Tuning an antibody Fv against the chaperone modulator CbpM

The target is CbpM, a chaperone modulator from Pseudomonadota, and the sequence used may cover only one domain of it: MNESIDEPHAYRAEAHYEVTIEHVCLACGTDEQTIEVLVHEGVLDVAGHRPQDWRFDAAALARARRAVRLMRELHVNAAGVALALDLMDE

The binder is an antibody Fv, with these starting heavy-chain and light-chain sequences: VH: EVQLVESGGGLVQPGGSLRLSCAASGFTLSDSLMHWVRQAPGKGLEWVASIFPLAGITSYADSVKGRFTISADTSKNTAYLQMNSLRAEDTAVYYCARGPQVDSPSYFALALLFMYYWGQGTLVTVSS VL: DIQMTQSPSSLSASVGDRVTITCRASQSKSRLLAWYQQKPGKAPKLLIYSATILQSGVPSRFSGSRSGTDFTLTISSLQPEDFATYYCQQLEVRTYTFGQGTKVEIK

A model of the two together, with the target as the first chain:
């Protein structure tokens, strides 16, 4: 009957959340340099000009955590993680 | 079943030291934030310190900075709180806490920043 | 450090009542706020995170909302198991700050 729009209220609640690079580092257990490289390699989409001004939504936080875990588990750099995530998205 | 068990509480004189332990079971300690939160008798909750064990990234409340050290031994799946220069106002039940297990991509990743699992607490009394 | 002002400090209510608890952040623009329930002799339990998101397994009578720096926990129809102390908690950068608590007592 009513077409599901992926529970848009719950999605929007998480999607509107803007965390800073410090929060991403805290949640992922990594440093700002690692997050900066992931942004510059295109692994993460962010709003803002400089790293201290960047804002990450919940999707970016989840992707950052996944990227950092893969870098540790597979011993790959950010370019390798970018490739791995692109392949897994297929 | 995820469990956190604190130990090491007891009676100590002002200026003394004590080390608390938080033994984890049902999950691996290394890949999540761990926290210490205290509650003085009849009082509210107060955050003390946090650590991300795998990275060794730490943060502390101003009230304990310089006196307390949070650490973790991932081979023993245990977090620690080393408390030095103890004062009467440090008397409290000390809880360890952890965020939820989020193993897949999820719109709920923000929950990782908050305290979902808690231990039973261990009492520290600082008194002459 | 952010100061969290929680009100009221205590309240008395009957089963079935609508209960509202407010937490105000002094200067925070962050929605990184959680609500916890604590019963005597027990560890706290996470109810709501990110101001409005209900944790899995928490009854739907609990809800959270935000208006500017004011955050509200609402229990739509109080149940006997809801008599407890409630704490808000905000994350600012790397530091966590709890409100002083609101004790909800049976009338």
């Amino acid at each position: 009957m009513n077409e599901s729009i992926d529970e848009p209220h719950a999605y929007r609640a998480e999607a509107h959340y803007e965390v800073t690079i410090e929060h991403v580092c805290l949640a992922c257990g990594t440093d700002e340099q690692t997050i900066e490289v992931l942004v510059h390699e295109g692994v993460l989409d962010v709003a803002g000009h400089r790293p201290q001004d960047w804002r990450f939504d919940a999707a970016a936080l989840a992707r950052a955590r996944r990227a950092v875990r893969l870098m540790r588990e597979l011993h790959v750099n950010a370019a390798g993680v970018a490739l791995a995530l692109d392949l897994m998205d297929e | 079943e995820v469990q956190l068990v604190e130990s090491g509480g007891g009676l100590v004189q002002p200026g003394g030291s004590l080390r608390l332990s938080c033994a984890a079971s049902g999950f691996t300690l290394s890949d999540s934030l761990m926290h210490w939160v205290r509650q003085a008798p009849g009082k509210g909750l107060e955050w003390v310190a946090s650590i991300f064990p795998l990275a060794g990234i730490t943060s502390y409340a101003d009230s304990v900075k310089g006196r307390f050290t949070i650490s973790a031994d991932t081979s023993k799946n245990t977090a620690y709180l080393q408390m030095n220069s103890l004062r009467a106002e440090d008397t409290a039940v000390y809880y360890c806490a952890r965020g939820p297990q989020v193993d897949s991509p999820s719109y709920f990743a923000l929950a990782l920043l908050f305290m979902y699992y808690w231990g039973q607490g261990t009492l520290v009394t600082v008194s002459s | 450090d952010i100061q969290m002002t929680q009100s009221p400090s205590s309240l008395s209510a009957s089963v079935g009542d609508r209960v509202t608890i407010t937490c105000r952040a002094s200067q925070s623009k962050s929605r990184l706020l959680a609500w916890y329930q604590q019963k005597p002799g027990k560890a706290p339990k996470l109810l709501i995170y990110s101001a409005t998101i209900l944790q899995s397994g928490v009854p739907s009578r609990f809800s959270g909302s935000r208006s500017g720096t004011d955050f509200t926990l609402t229990i739509s129809s109080l149940q006997p198991e809801d008599f407890a102390t409630y704490y808000c908690q905000q994350l600012e950068v790397r530091t966590y700050t709890f409100g002083q608590g609101t004790k909800v007592e049976i009338k």

Numbering runs sequentially along each chain shown, with no antibody scheme. The site centres on a helical stretch of the target bearing Glu22, His23, Leu26 and Ala27, followed by a loop at Gly29 and Thr30. Alongside lies a helical surface that runs from the nonpolar Ala58, Leu61 and Ala62 to the positively charged Arg65, Arg69 and Arg72.

Every structure and outcome here is computed, and none comes from a bench measurement. Each round makes several substitutions in the working design, meaning the best so far, so individual effects can only be inferred.

Round 1 pairs heavy-chain Ser106Asp with light-chain Glu92Asn. The serine grazes target Ala62, and the glutamate grazes target His23. The sequence containing both is predicted to bind about as tightly as before, so the start remains the working design. Asp106 rests against Ala62, while Asn92 stays at the fringe of His23. Neither finds a polar partner, which may be why so little changes.

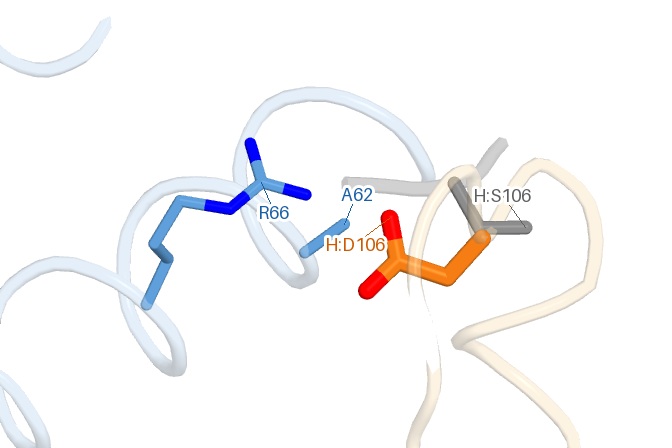
Heavy-chain Ser106Asp near target Ala62 and Arg66, with the old side chain gray, the new one orange and target residues blue. Throughout, dashed lines are the polar contacts of just the one model drawn; the text counts only contacts that most of the models share.

Round 2 tries heavy-chain Ser106Thr and light-chain Leu91Phe. Ser106 only skims target Ala62, whereas Leu91 lies against target His23 and Leu26. Following these substitutions, predicted binding is severely impaired, and both are dropped. The variant has no dependable pose to inspect. My guess is that an aromatic ring fits poorly in the leucine's place, though the branched threonine could also contribute.

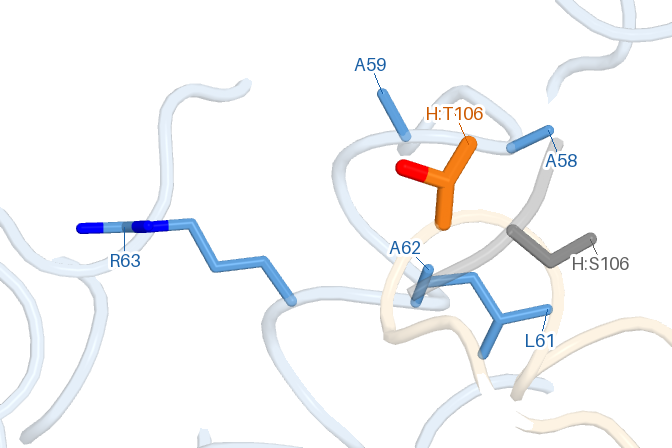
Heavy-chain Ser106Thr laid onto the earlier pose, near target Ala58, Leu61 and Ala62.

Round 3 combines heavy-chain Asp103Tyr with light-chain Ile53Arg. The aspartate sits at the edge of target Arg69, and the isoleucine leans on target Glu14. For this variant, computed affinity falls steeply, and the working design stands. An arginine near Glu14 sounds attractive, but no reliable pose emerges to support that pairing. Removing a negative charge near the target's arginines is one possible cost.

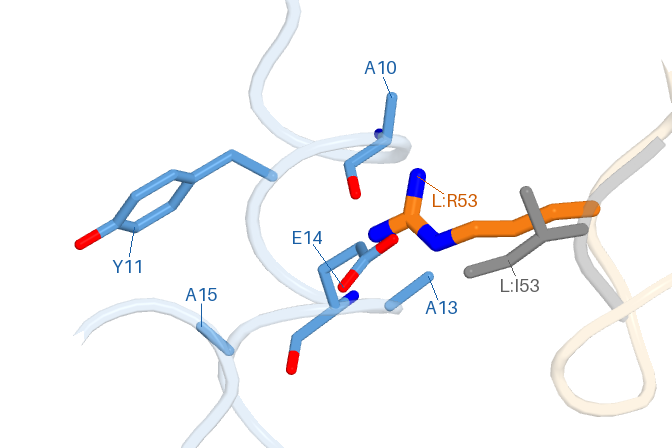
Light-chain Ile53Arg laid onto the earlier pose, near target Tyr11 and Glu14.

Round 4 makes heavy-chain Tyr107Lys, heavy-chain Leu113Arg and light-chain Leu91Met. Tyr107 contacts target Tyr11, Leu113 covers target Leu26 and Ala27, and Leu91 meets target His23 and Leu26. In the modelled complex, the variant binds far less favorably and is discarded. Its placement is uncertain, but I suspect Arg113 most, since burying a charge against leucine and alanine is usually expensive.

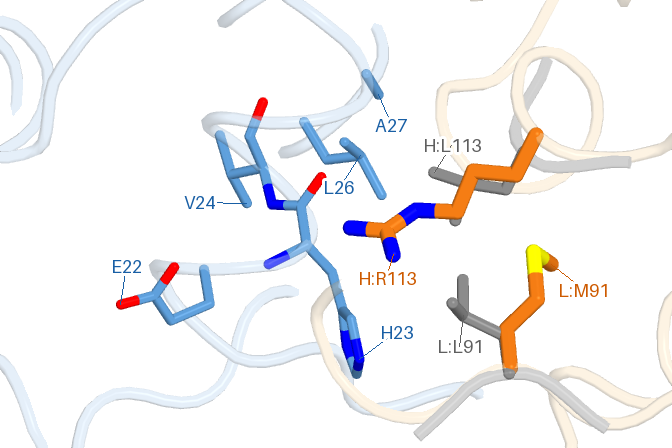
Heavy-chain Leu113Arg and light-chain Leu91Met laid onto the earlier pose, near target His23, Leu26 and Ala27.

Round 5 changes neighbours in the first light-chain binding loop, Ser30Phe and Arg31Ser. Ser30 has no consistent target contact, while Arg31 lies against target Tyr17. With the working design as the baseline, the pair raises predicted affinity and is carried forward. The pose shifts, Phe30 settles against target Thr20 and Arg55, and Ser31 holds no lasting contact. The ring may supply useful surface, or losing the long arginine may let the Fv seat better.

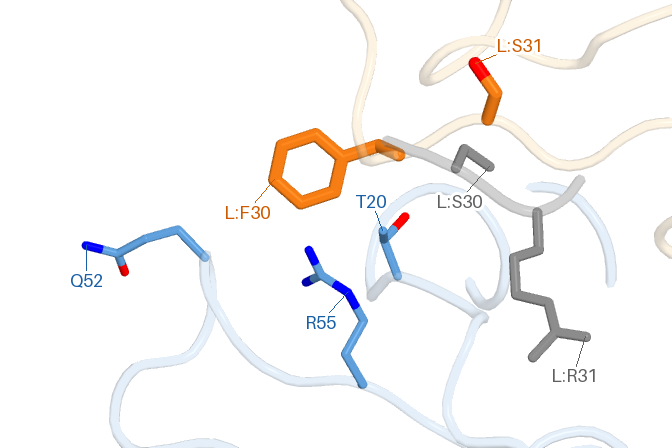
Light-chain Ser30Phe and Arg31Ser with target Thr20, Gln52 and Arg55.

Round 6 introduces heavy-chain Leu112Trp and light-chain Tyr96Trp. The leucine rests on target Arg65, and the tyrosine just reaches target Leu26. This form of the binder is expected to grip much less tightly, so neither substitution stays. No trustworthy pose results. Two bulky indole rings may be more than the middle of this interface can hold.

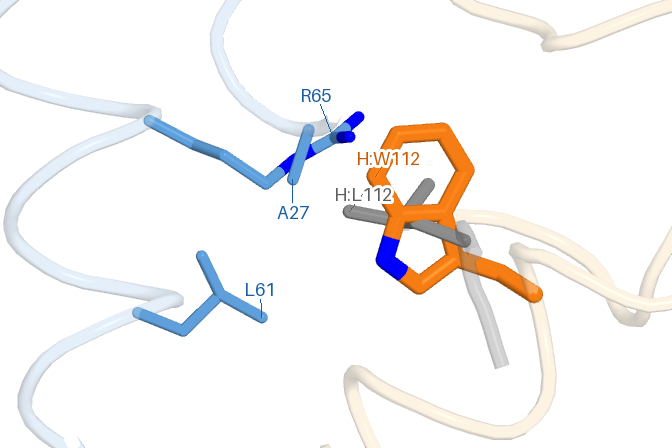
Heavy-chain Leu112Trp with target Ala27, Leu61 and Arg65.

Round 7 tests heavy-chain Ile57Val and Leu110Arg. Ile57 lies over target Gly29 and Thr30, and Leu110 sits on target Ala58. The sequence containing them is predicted to bind far more loosely and is set aside. Its pose is too uncertain to read. Valine removes just one carbon, so the likelier trouble is an arginine replacing a leucine on nonpolar surface.

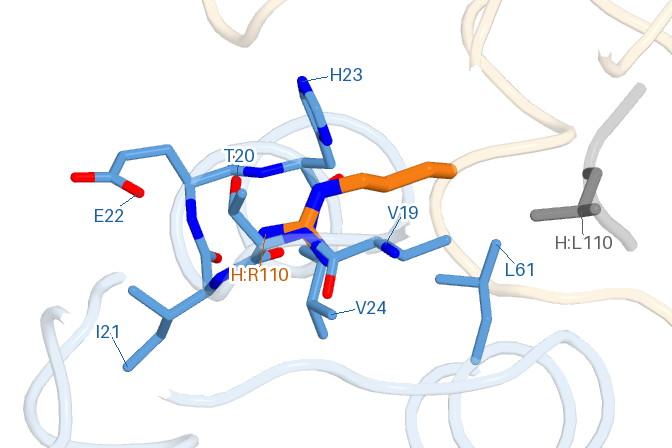
Heavy-chain Leu110Arg laid onto the earlier pose, near target Val19, His23 and Leu61.

Round 8 brings in heavy-chain Val102Asp and Tyr116Ala. The valine brushes target Arg65, and the tyrosine has no regular contact with the target. Following these substitutions, the complex shows improved predicted binding, and both join the working design. Asp102 forms a salt bridge with Arg65, and light-chain Arg66 picks up another with target Glu18. An acid suits this arginine-rich helix and is the natural explanation, although Ala116, still out of contact, could act through loop shape.

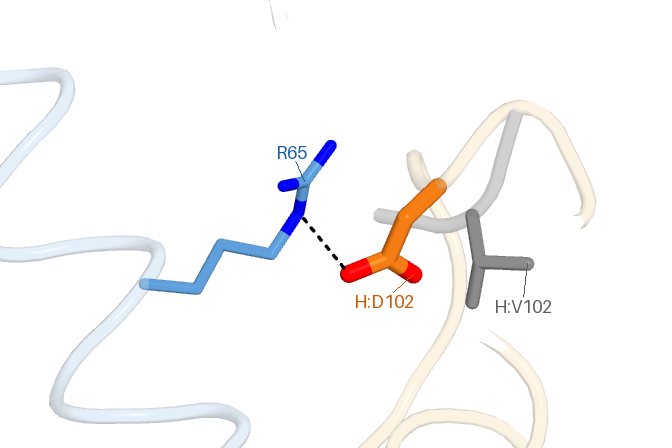
Heavy-chain Val102Asp with target Arg65.

Round 9 couples heavy-chain Ala109Gly with light-chain Leu91Phe. Ala109 nestles against target Leu61 and Ala62, and Leu91 against target His23 and Leu26. For this variant, modelled affinity falls sharply, and it is not kept. The pose shifts, leaving Gly109 only skimming target Ala58, Leu61 and Ala62. Phe91 keeps His23 but loses Leu26, while light-chain Leu32 gains target Val19. Both substitutions give up nonpolar packing, which plausibly explains the drop.

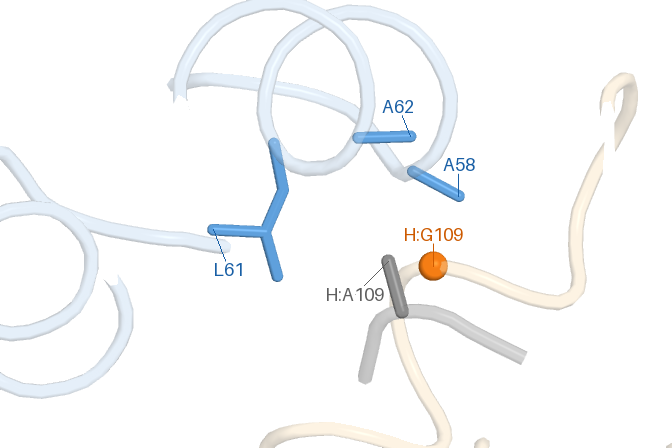
Heavy-chain Ala109Gly with target Ala58, Leu61 and Ala62.

Round 10 makes heavy-chain Thr58Ile and light-chain Val93Ser. Thr58 does not engage the target, while Val93 leans on target Glu22. In the modelled complex, the variant binds about as favorably as the working design, which is retained. Ile58 stays out of contact, and Ser93 hydrogen bonds to Glu22. The pose also moves, bringing heavy-chain Leu110 onto target Leu61 and light-chain Arg94 onto target Leu26. The hydrogen bond may merely offset the valine's lost packing.

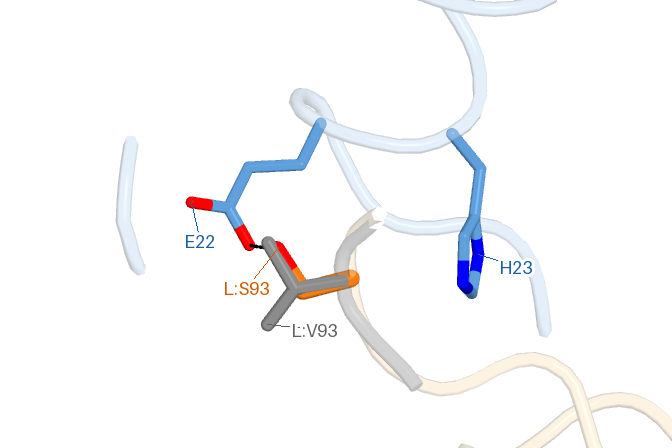
Light-chain Val93Ser with target Glu22 and His23.

Round 11 tries heavy-chain Leu29Ile and light-chain Tyr96Phe. Leu29 has no stable target contact, and Tyr96 grazes target Leu26. Against the working design, the pair keeps predicted affinity near baseline and is not adopted. Ile29 remains uninvolved, while Phe96 sits more fully on Leu26. Target Glu18 trades its salt bridge with light-chain Arg66 for a hydrogen bond with light-chain Ser50, so gains and losses may cancel.

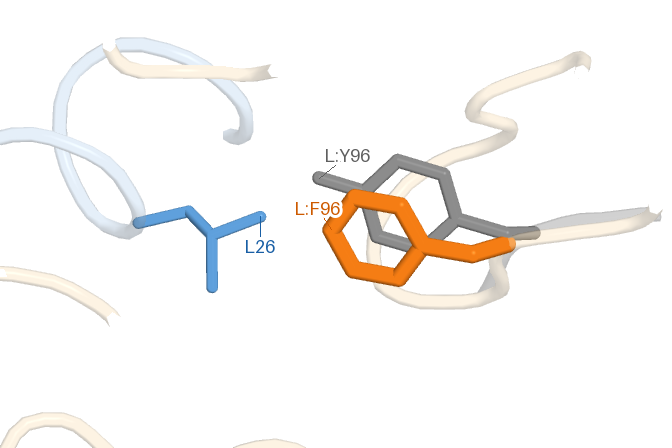
Light-chain Tyr96Phe with target Leu26.

Round 12 combines heavy-chain Ala55Tyr with light-chain Leu32Arg and Ser50Asn. Ala55 sits on target Gly29, Leu32 contacts target Glu18 and His23, and Ser50 just reaches Glu18. This form is predicted to grip far less tightly and goes no further. Without a credible pose the cause stays open. Tyrosine could crowd the Gly29 loop, and arginine could disturb the packing on His23.

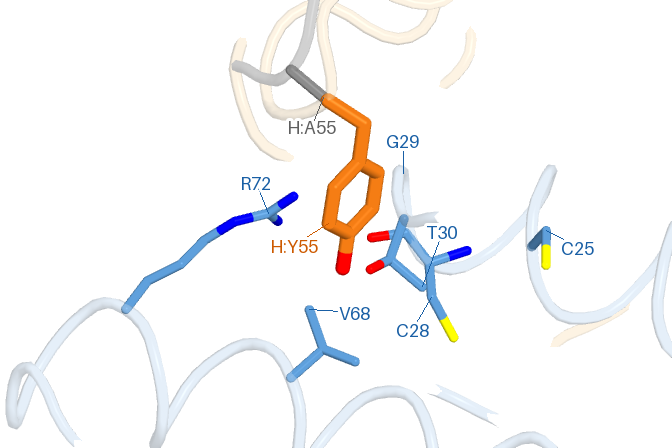
Heavy-chain Ala55Tyr laid onto the earlier pose, near target Cys28, Gly29 and Arg72.

Round 13 makes heavy-chain Ala55His, Phe108His and Leu113Phe. Ala55 contacts target Gly29, Phe108 by now has no persistent partner, and Leu113 covers target His23, Leu26 and Ala27. The sequence containing all three is predicted to bind more loosely, so the working design holds. His55 keeps Gly29 and hydrogen bonds to target Arg72, His108 grazes target Ala58, and the light-chain Glu92 backbone bonds to His23. Phe113 retains His23 and Ala27 and reaches target Val19 and Leu61, but leaves Leu26, while light-chain Leu32 loses target Glu18. The added contacts may not make up for a poorer fit around Leu26.

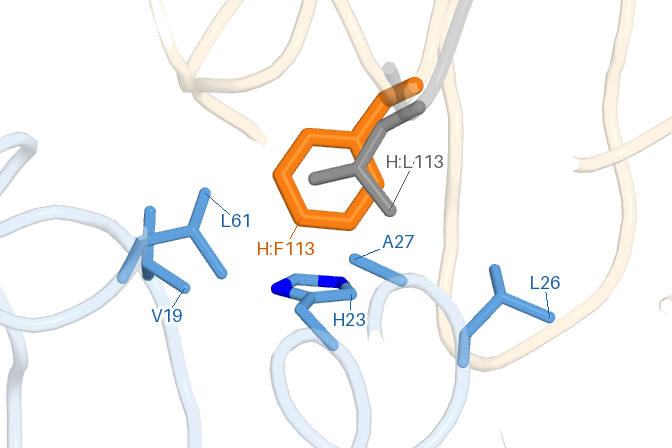
Heavy-chain Leu113Phe with target Val19, His23, Leu26, Ala27 and Leu61.

Round 14 tests heavy-chain Ala55Ser, heavy-chain Gln101Leu and light-chain Glu92Gly. Ala55 rests on target Gly29, and the other two currently have no regular target contact. Following these substitutions, computed binding improves, and all three enter the working design. Ser55 hydrogen bonds to the Gly29 backbone, the Gly92 backbone bonds to target His23, and Leu101 stays out of contact. Serine seems to offer a polar group without the bulk of histidine or tyrosine. Glycine may ease the His23 bond, though glutamate also made it in round 13. The gain comes despite light-chain Phe30 leaving target Thr20 and Arg55, and light-chain Arg66 losing target Glu18.

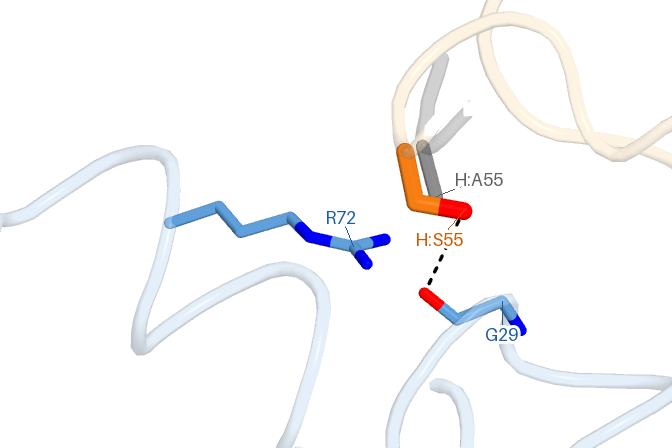
Heavy-chain Ala55Ser with target Gly29 and Arg72.

Round 15 pairs heavy-chain Pro105Asp with light-chain Arg94Ile. The proline has no steady partner on the target, and the arginine skims target Glu22 and Leu26. For this variant, predicted affinity stays about level, and the working design is unchanged. Both new residues are as peripheral as the old ones. Heavy-chain Asp102 loses its salt bridge to target Arg65 and its packing on target Arg69, and the contacts do not explain why that costs so little.

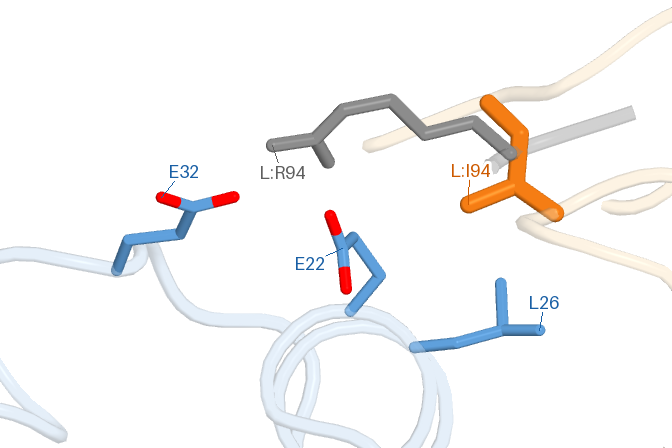
Light-chain Arg94Ile with target Glu22, Leu26 and Glu32.

The best design overall is the one from round 14, predicted to bind far better than the start, with a confidently modelled interface. It carries heavy-chain Ala55Ser, Gln101Leu, Val102Asp and Tyr116Ala, plus light-chain Ser30Phe, Arg31Ser and Glu92Gly: VH: EVQLVESGGGLVQPGGSLRLSCAASGFTLSDSLMHWVRQAPGKGLEWVASIFPLSGITSYADSVKGRFTISADTSKNTAYLQMNSLRAEDTAVYYCARGPLDDSPSYFALALLFMAYWGQGTLVTVSS VL: DIQMTQSPSSLSASVGDRVTITCRASQSKFSLLAWYQQKPGKAPKLLIYSATILQSGVPSRFSGSRSGTDFTLTISSLQPEDFATYYCQQLGVRTYTFGQGTKVEIK

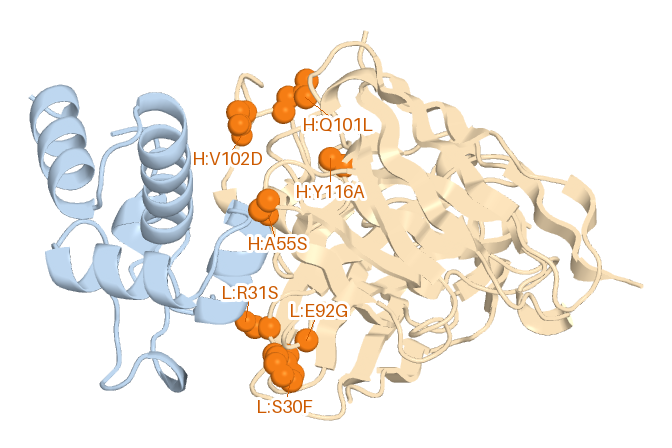
The whole final complex, with the target pale blue, the binder pale orange and side chains that differ from the start as orange spheres.

So what does this target want? The predictions favor a snug nonpolar centre. Heavy-chain Leu33 and Leu113, with light-chain Leu32, Leu91 and Tyr96, cover the target's His23, Leu26 and Ala27 patch. Heavy-chain Ala109 and Leu110 fit target Ala58, Leu61 and Ala62, heavy-chain Leu112 rests on target Arg65, and heavy-chain Phe52 and Ile57 cover the target's Gly29 loop.

Around that centre, they favor acids at heavy-chain 31 and 102, facing target Arg65 and Arg69, and small residues that hydrogen bond. These are heavy-chain Ser55 at target Gly29, light-chain Ser31 and Ser50 at target Glu18, and light-chain Gly92 at target His23. Light-chain 93 and 94 and heavy-chain 105 look more forgiving.

The predictions disfavor replacing the central leucines with arginine or aromatic rings, putting a large residue at heavy-chain 55, and trimming heavy-chain Ala109 to glycine. Each of those changes came with other substitutions, so treat them as patterns to test individually.